Interviewer: The nanobody we're discussing covers a patch of strands and loops, part acidic and part nonpolar, on a cupredoxin domain-containing protein from Pseudolabrys taiwanensis.

The target sequence is: MPLRFYRRVESGVRVMRLRQAILPTIALLGTMLFPAVAPAQQALGIVVQSRQFAPTQLRATADAPFTLKVTNLDANPIEFASAGLRVDRIVSPNTSVTIDVAALPRGRYTFVDVMHGSPQGVLILD

The starting binder is: QVQLVETGGGLVQAGGSLRLSCAASGSVSSIYRAGWFRQAPGKEREFVATIFWSGDSTYYADSVKGRFTISRDNGKNMVYLQMHSLKPEDTAIYYCAARGRLTEGNPYAPYYWGQGTQVTVSS

Co-folded model of the target and the binder:
């Protein structure tokens, strides 16, 4: 990657000269065993409309945390809940909540709108 | 089994205040969350406010936030809804509701409901 140019201001005003320098690619690439960038946390979305989940089935990676965005498009609040996911959140009309879900084992995790008793959905961790 | 009984409803002028009370009895140790819902004529029941039974976290519907306050008295197994700056749109039957924790043995934790108390806000 070529170096960026720096401008030089002459006198009270400096003229920035364009300097192209090929920096030796130091063995820093070899000493940076791996980028310190953590893997992106998986993000999932669920929409509630007309008292139905969309989608009704989702998949995520087991044993890793993820985020779940629940969007309520109905005119009434819902209560998005799951015993297995350890989630119990109220979502106001026409808004969204983002829920951080801790790492959980492989399995099937049912979720429900407790205020209405249905719909139901499932999150599969594998 | 949990039984819930609301009191404190009535007729009030717009801009006025009212305090609803909800007495819980029966298996009250099983309660995880309590709250208030309301139903106006011809409308679906809607959420008003909720509080954890053993905590201090509360949630309010946007339409009542800043005007209504939910609270509890654990010593008396009571939940309250203090209502201020009442509007005609607040006219409804107000229901106390409570539910237990979601668990593997109770994955849906249905609400127990009171009989409701009428609140009427006149212009």
């Amino acid at each position: 990657m070529p170096l960026r140019f720096y401008r030089r201001v002459e006198s009270g005003v400096r003229v920035m000269r364009l300097r192209q320098a090929i920096l030796p690619t130091i063995a820093l690439l070899g000493t940076m065993l791996f980028p310190a960038v953590a893997p992106a946390q998986q993000a999932l979305g669920i929409v509630v409309q007309s008292r139905q989940f969309a989608p009704t089935q989702l998949r995520a990676t087991a044993d890793a945390p993820f985020t779940l965005k629940v969007t309520n498009l109905d005119a009434n609040p819902i209560e998005f809940a799951s015993a297995g996911l350890r989630v119990d959140r109220i979502v106001s009309p026409n808004t969204s909540v983002t829920i951080d879900v801790a790492a959980l084992p492989r399995g099937r995790y049912t979720f429900v709108d407790v205020m209405h008793g249905s719909p139901q959905g499932v999150l599969i961790l594998d | 089994q949990v039984q819930l009984v609301e009191t404190g409803g009535g007729l009030v002028q717009a801009g006025g205040s009212l305090r609803l009370s909800c007495a819980a009895s029966g298996s009250v140790s099983s309660i995880y969350r309590a709250g208030w819902f309301r139903q106006a004529p011809g409308k679906e029941r809607e959420f008003v406010a909720t509080i954890f039974w053993s905590g201090d976290s509360t949630y309010y519907a946007d339409s009542v936030k800043g005007r209504f306050t939910i609270s509890r008295d654990n010593g008396k197994n009571m939940v309250y809804l203090q209502m201020h700056s009442l509007k005609p749109e607040d006219t409804a039957i107000y229901y106390c509701a409570a539910r237990g924790r979601l668990t593997e043995g109770n994955p849906y934790a249905p609400y127990y409901w009171g009989q409701g108390t009428q609140v009427t806000v006149s212009s």

How do they meet?

Designer: Numbering each chain sequentially, binder Arg33 and Arg99 form salt bridges with target Glu79 and Asp88, while binder Phe47 rests on target Pro77, Ile90 and Met115. All structures and binding changes here are computed, not measured.

Interviewer: The first trial makes binder substitutions G105D and Y111F in CDR3. Gly105 has no steady contact; Tyr111 hydrogen-bonds to target Glu79 and touches Val114. Is binding less effective?

Designer: No, more effective by prediction, so this becomes the incumbent, our running best. Phe111 keeps Val114 without the hydrogen bond, and Asp105 makes no steady contact. The hydroxyl seems dispensable, though neither substitution can be credited alone.

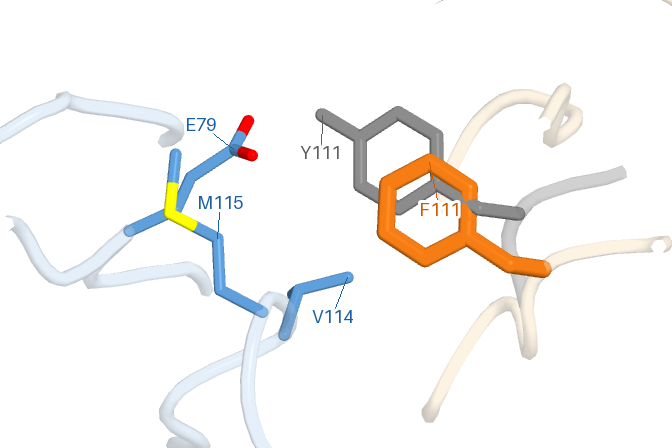
Y111F beside target Glu79, Val114 and Met115, with the old side chain gray, the new orange and the target blue. Here and below, any dashes link polar atoms that lie close in one sampled model; only those that persist from model to model count as bonds in the text.

Interviewer: Next come Y59I and L102F. Tyr59, in CDR2, lies against target Pro77 and Ile90 and hydrogen-bonds to Ser92; Leu102, in CDR3, covers target Ala81, Ser82 and Ala83. A step backward?

Designer: Yes, predicted binding worsens. Phe102 adds target Val114, but Ile59 keeps only Ile90. Losing the tyrosine's reach and hydroxyl may outweigh the added packing.

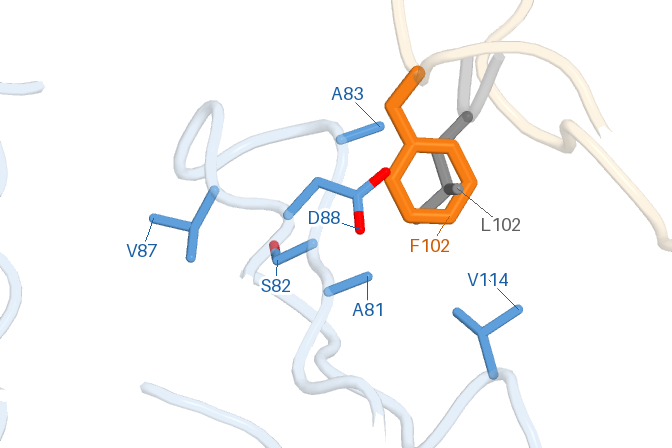
L102F with target Ala81, Ser82, Ala83 and Val114.

Interviewer: Could Y59V with L102F, replacing those same contacts, tighten the hold?

Designer: No, the predicted hold is far looser, with no reliable pose. Only position 59 differs from the previous trial, so the smaller valine probably fills that space even less well.

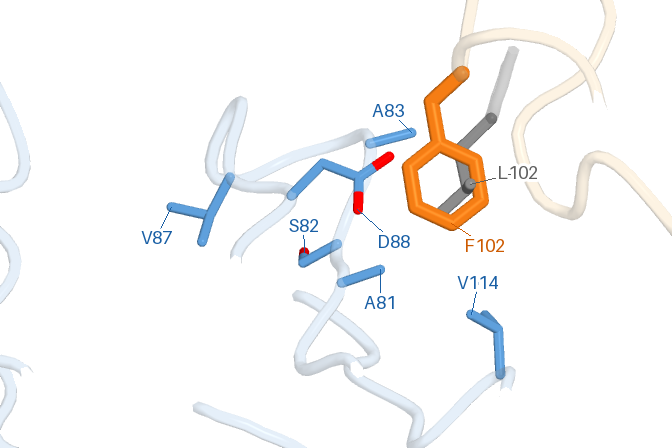
L102F near target Ala81, Ala83 and Asp88.

Interviewer: F52K replaces a CDR2 phenylalanine with no steady target contact. Does that make the binder less effective?

Designer: No, it's predicted to be more effective, and becomes the incumbent. Lys52 has no steady partner either, so contacts don't explain the gain.

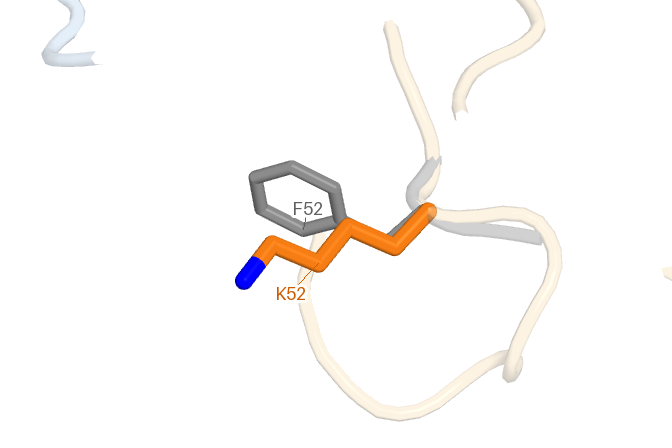
F52K, with no target residue close enough to draw.

Interviewer: Y59A removes the ring on target Pro77, Ile90 and Ser92, while E104P replaces a CDR3 glutamate grazing target Ala83. Would that be a step backward?

Designer: Yes, a large one in the prediction. Ala59 retains only Pro77, and Pro104 still grazes Ala83. Binder Arg33 picks up Ile90, but apparently can't make up for the missing ring.

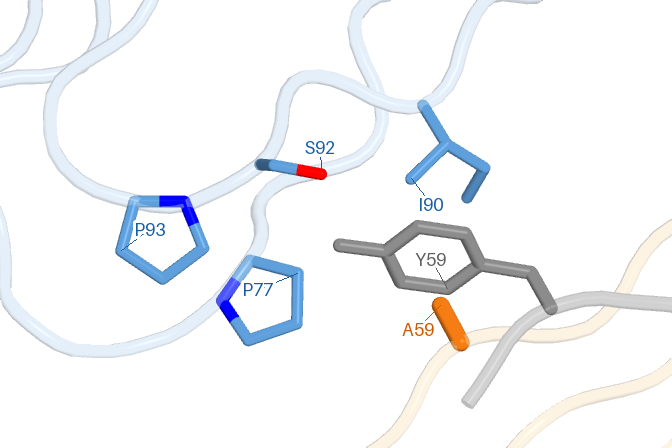
Y59A with target Pro77, Ile90 and Ser92.

Interviewer: F111W enlarges the ring resting on target Val114. Could it give a tighter hold?

Designer: No, the computed hold stays similar, and the incumbent stays. Trp111 hydrogen-bonds to the backbone of target Val114 and Met115 and leans on Met115, while binder Arg33 loses packing against Glu79. Perhaps those changes cancel.

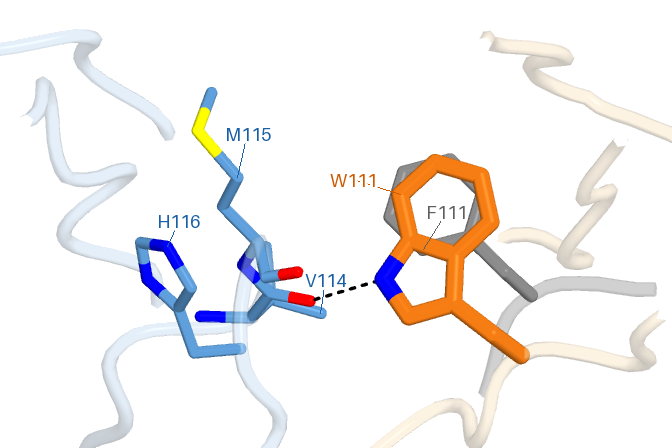
F111W beside target Val114, Met115 and His116.

Interviewer: Now R99K and P107L, both in CDR3. Arg99 bridges target Glu79 and Asp88 and touches Val114; Pro107 only brushes target Val112. Is the binder less effective?

Designer: Yes, far less by prediction, and no dependable pose emerges. Lysine keeps the charge but lacks arginine's broad hydrogen-bonding tip, and leucine may loosen the loop. Either could be responsible.

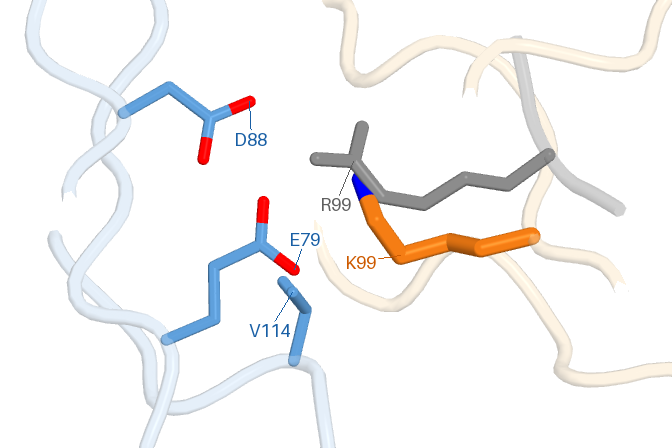
R99K with target Glu79, Asp88 and Val114.

Interviewer: Take E104P, A109G and F111W together. Glu104 grazes target Ala83, Ala109 grazes Val114, and Phe111 rests on Val114. A step backward?

Designer: No, a predicted step forward, and the new incumbent. The pose shifts: Pro104 settles on Ala83, Gly109 has no steady contact, and Trp111 just skims Val114. Binder Tyr108 trades target Gln120 for Gly117. Since F111W alone changed little, the proline, the glycine or the combination may reshape CDR3 favorably.

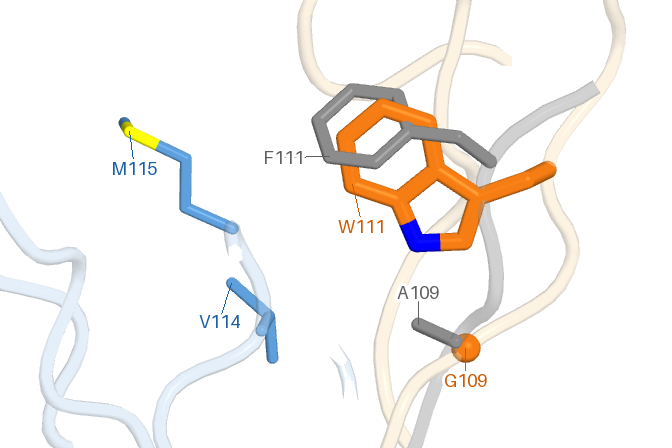
F111W and A109G near target Val114 and Met115.

Interviewer: Y32F, T50N and Y59L follow. Tyr32, in CDR1, touches target Asp88; Thr50, in CDR2, brushes Ile90; Tyr59 spans Pro77, Ile90 and Ser92. Could the hold tighten?

Designer: No, it's expected to be far looser, and the pose is uncertain. Losing Tyr59 is a plausible cause, though the other substitutions may contribute.

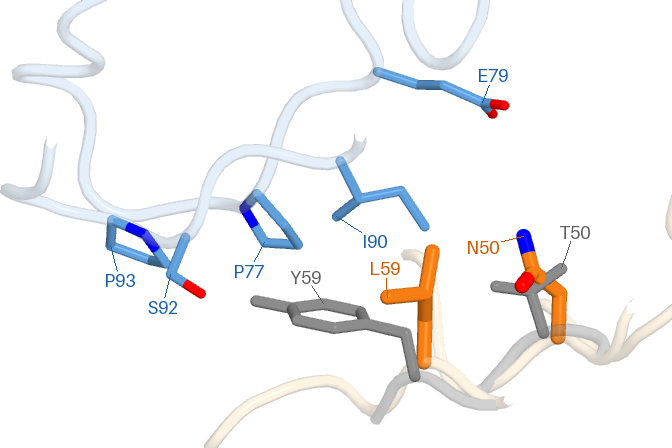
Y59L and T50N, overlaid on the incumbent's pose, with target Pro77, Ile90 and Ser92.

Interviewer: What about Y59W, R99K and L102I? Tyr59 has those same partners, Arg99 holds target Glu79, Asp88 and Val114, and Leu102 covers Ala81, Ala83 and Val114. Less effective?

Designer: Yes, much less in the model. In a shifted pose, Trp59 keeps its packing but loses the Ser92 hydrogen bond, Lys99 keeps the salt bridges, and Ile102 exchanges Val114 for Ser82 and Asp88. Similar chemistry seems insufficient without the same geometry, though no single substitution can be blamed.

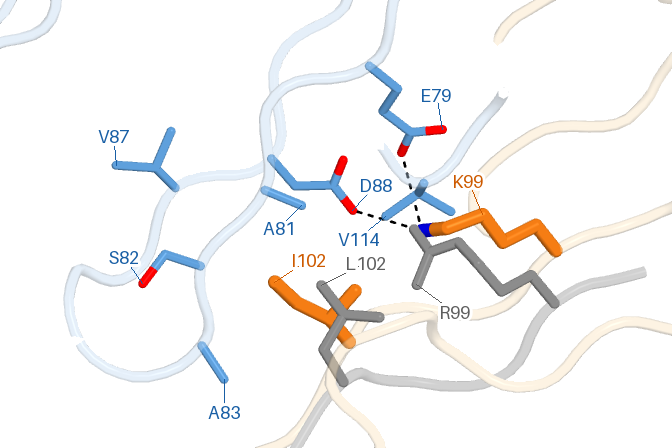
L102I and R99K with target Glu79, Ala81, Ala83, Asp88 and Val114.

Interviewer: Would Y59A alone, removing the side chain on target Pro77, Ile90 and Ser92, be a step backward?

Designer: Yes, modelled binding worsens. Ala59 touches only Pro77, and the pose moves, bringing binder Thr50 to target Met115 and binder Asp62 to target Asn76. This isolates the tyrosine, whose value probably lies in combining broad packing with a hydrogen bond.

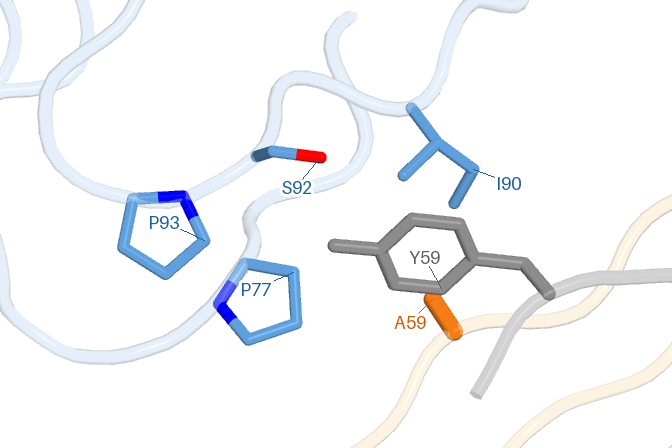
Y59A facing target Pro77, Ile90, Ser92 and Pro93.

Interviewer: R99N replaces the arginine on target Glu79, Asp88 and Val114. Could that tighten the hold?

Designer: No, the prediction is a far looser hold, without a trustworthy pose. Asparagine is neutral and probably too short to engage those carboxylates together.

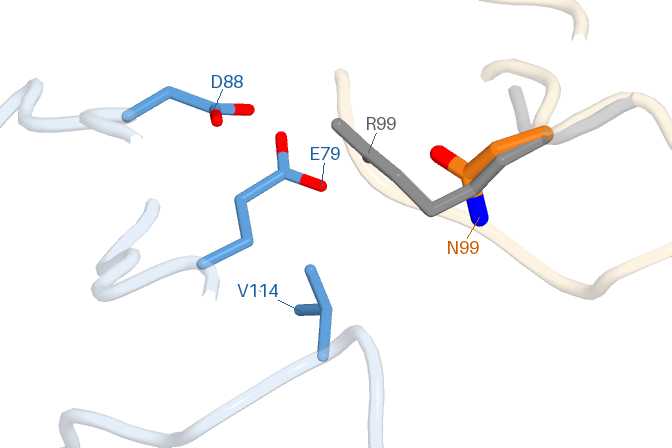
R99N, overlaid on the incumbent's pose, with target Glu79, Asp88 and Val114.

Interviewer: R99L changes that same arginine, and T103S trims a CDR3 threonine that skims target Ala83. Does effectiveness fall?

Designer: Yes, predicted binding falls sharply, and the model finds no convincing placement. Leucine might suit Val114 but offers the acids nothing. The serine's effect can't be separated.

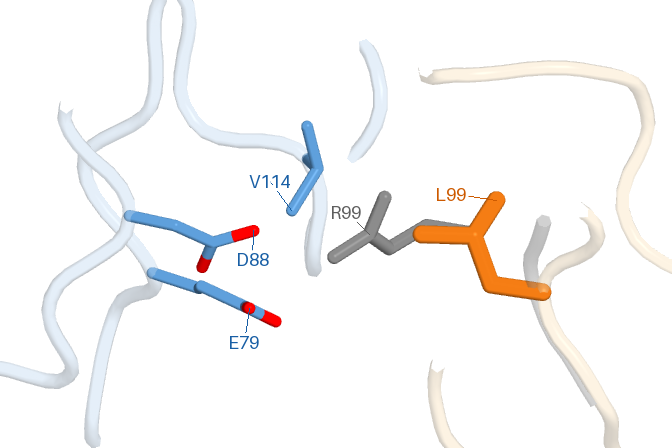
R99L, overlaid on the incumbent's pose, near target Glu79, Asp88 and Val114.

Interviewer: In CDR1, R33L replaces an arginine lying against target Glu79 and forming a salt bridge with it. A step backward?

Designer: Yes, a large predicted one. Leu33 touches target Ile90 instead, and the binder shifts. Its Asp62 reaches target Ala75, Pro93 and Asn94, but Tyr59 loses its bond to Ser92 and Leu102 leaves Ala83. The salt bridge probably helps position the whole interface.

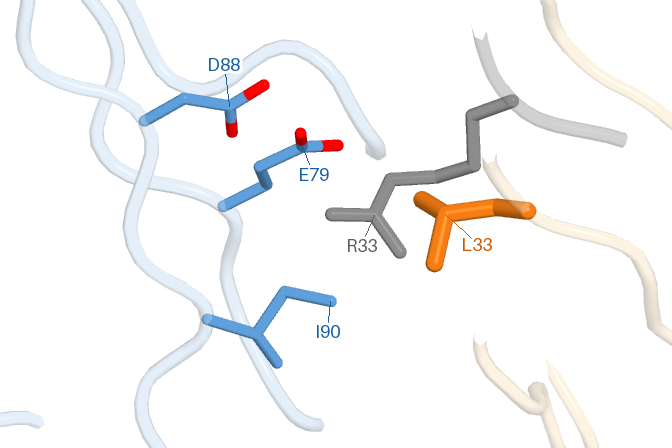
R33L with target Glu79, Asp88 and Ile90.

Interviewer: P110K replaces a CDR3 proline with no steady target contact. Could it give a tighter hold?

Designer: Yes, a tighter predicted hold, making it the incumbent. Lys110 has no steady contact, but the pose shifts. Binder Tyr108 leaves target Gly117 for Thr110 and Gln120, and Trp111 hydrogen-bonds to the target's Val114 backbone. Removing proline's constraint may let these neighbors settle better.

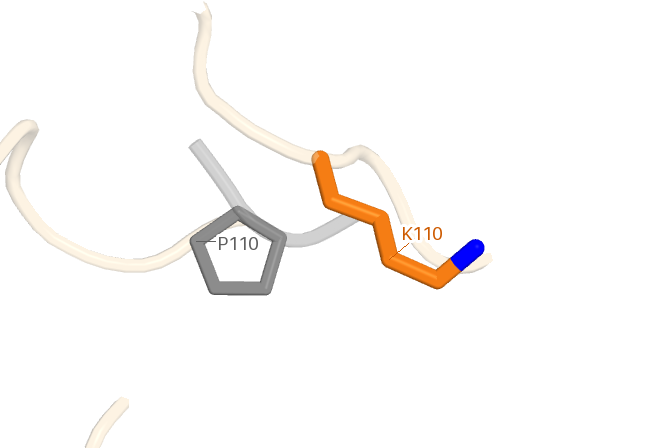
P110K, with no target residue near enough to show.

Interviewer: R99D reverses the charge of the residue contacting target Glu79, Asp88 and Val114. Is the binder less effective?

Designer: Yes, far less according to the prediction, with no reliable pose. A short acidic side chain would forfeit the salt bridges and probably repel those acids.

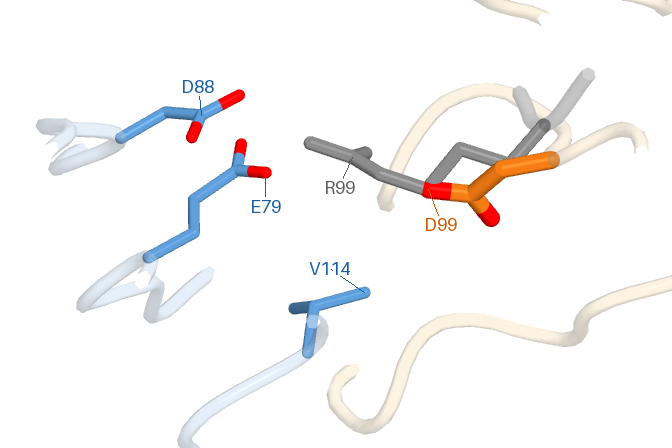
R99D, with target Glu79, Asp88 and Val114 drawn.

Interviewer: Then there are Y59T and T103I. Tyr59 lies on target Pro77, Ile90 and Ser92, hydrogen-bonding to the serine; Thr103 grazes target Ala83. A step backward?

Designer: Yes, computed binding worsens greatly, and the placement is uncertain. Threonine has a hydroxyl but probably lacks the reach to use it here. Ile103 may also contribute.

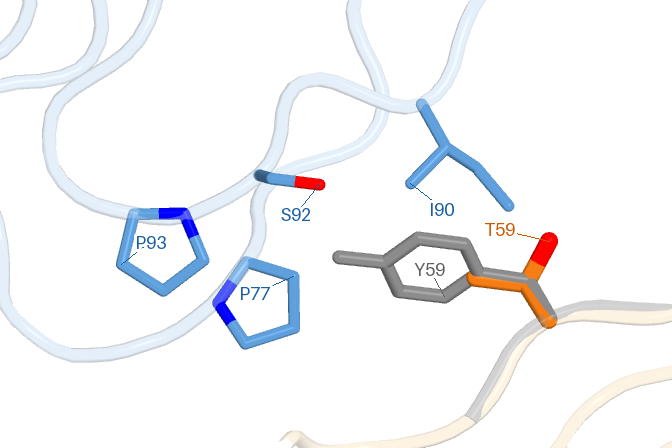
Y59T, overlaid on the incumbent's pose, with target Pro77, Ile90 and Ser92.

Interviewer: Which design is best overall?

Designer: The one carrying F52K, E104P, G105D, A109G, P110K and Y111W. Its interface is confidently modelled, and it's predicted to bind far better than the start.

Its sequence is: QVQLVETGGGLVQAGGSLRLSCAASGSVSSIYRAGWFRQAPGKEREFVATIKWSGDSTYYADSVKGRFTISRDNGKNMVYLQMHSLKPEDTAIYYCAARGRLTPDNPYGKWYWGQGTQVTVSS

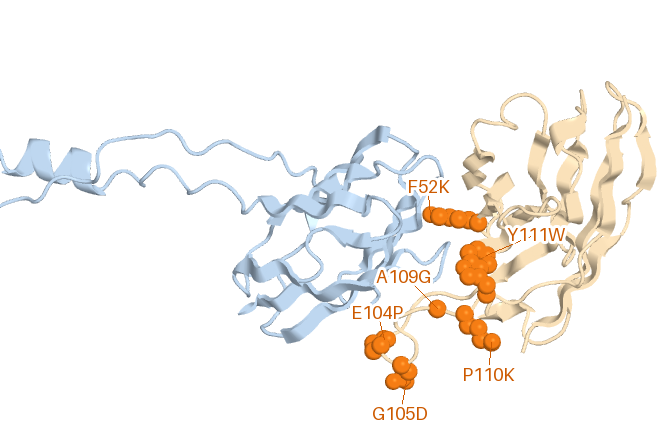
The final complex, target pale blue and binder pale orange, with side chains that differ from the start as orange spheres.

Interviewer: So what does this target want from a binder?

Designer: The predictions favor arginines at binder positions 33 and 99, facing target Glu79 and, for Arg99, Asp88. They favor tyrosine at 59, covering target Pro77 and Ile90 while hydrogen-bonding to Ser92.

Around these, binder Leu102 covers target Ala81, Ala83 and Val114, Tyr108 lies on Thr110, Val112 and Gln120, and position 111 accepts phenylalanine or tryptophan beside Val114. Framework Phe37 and Phe47 meet target Met115, and Glu44 pairs with target Arg51, though these framework residues and Tyr108 go unvaried.

Avoid replacing Arg33, Arg99 or Tyr59: every variant doing so is predicted to bind worse, even with similar chemistry. The predicted gains come from the margins, at position 52 and in CDR3, often through residues with little or no target contact.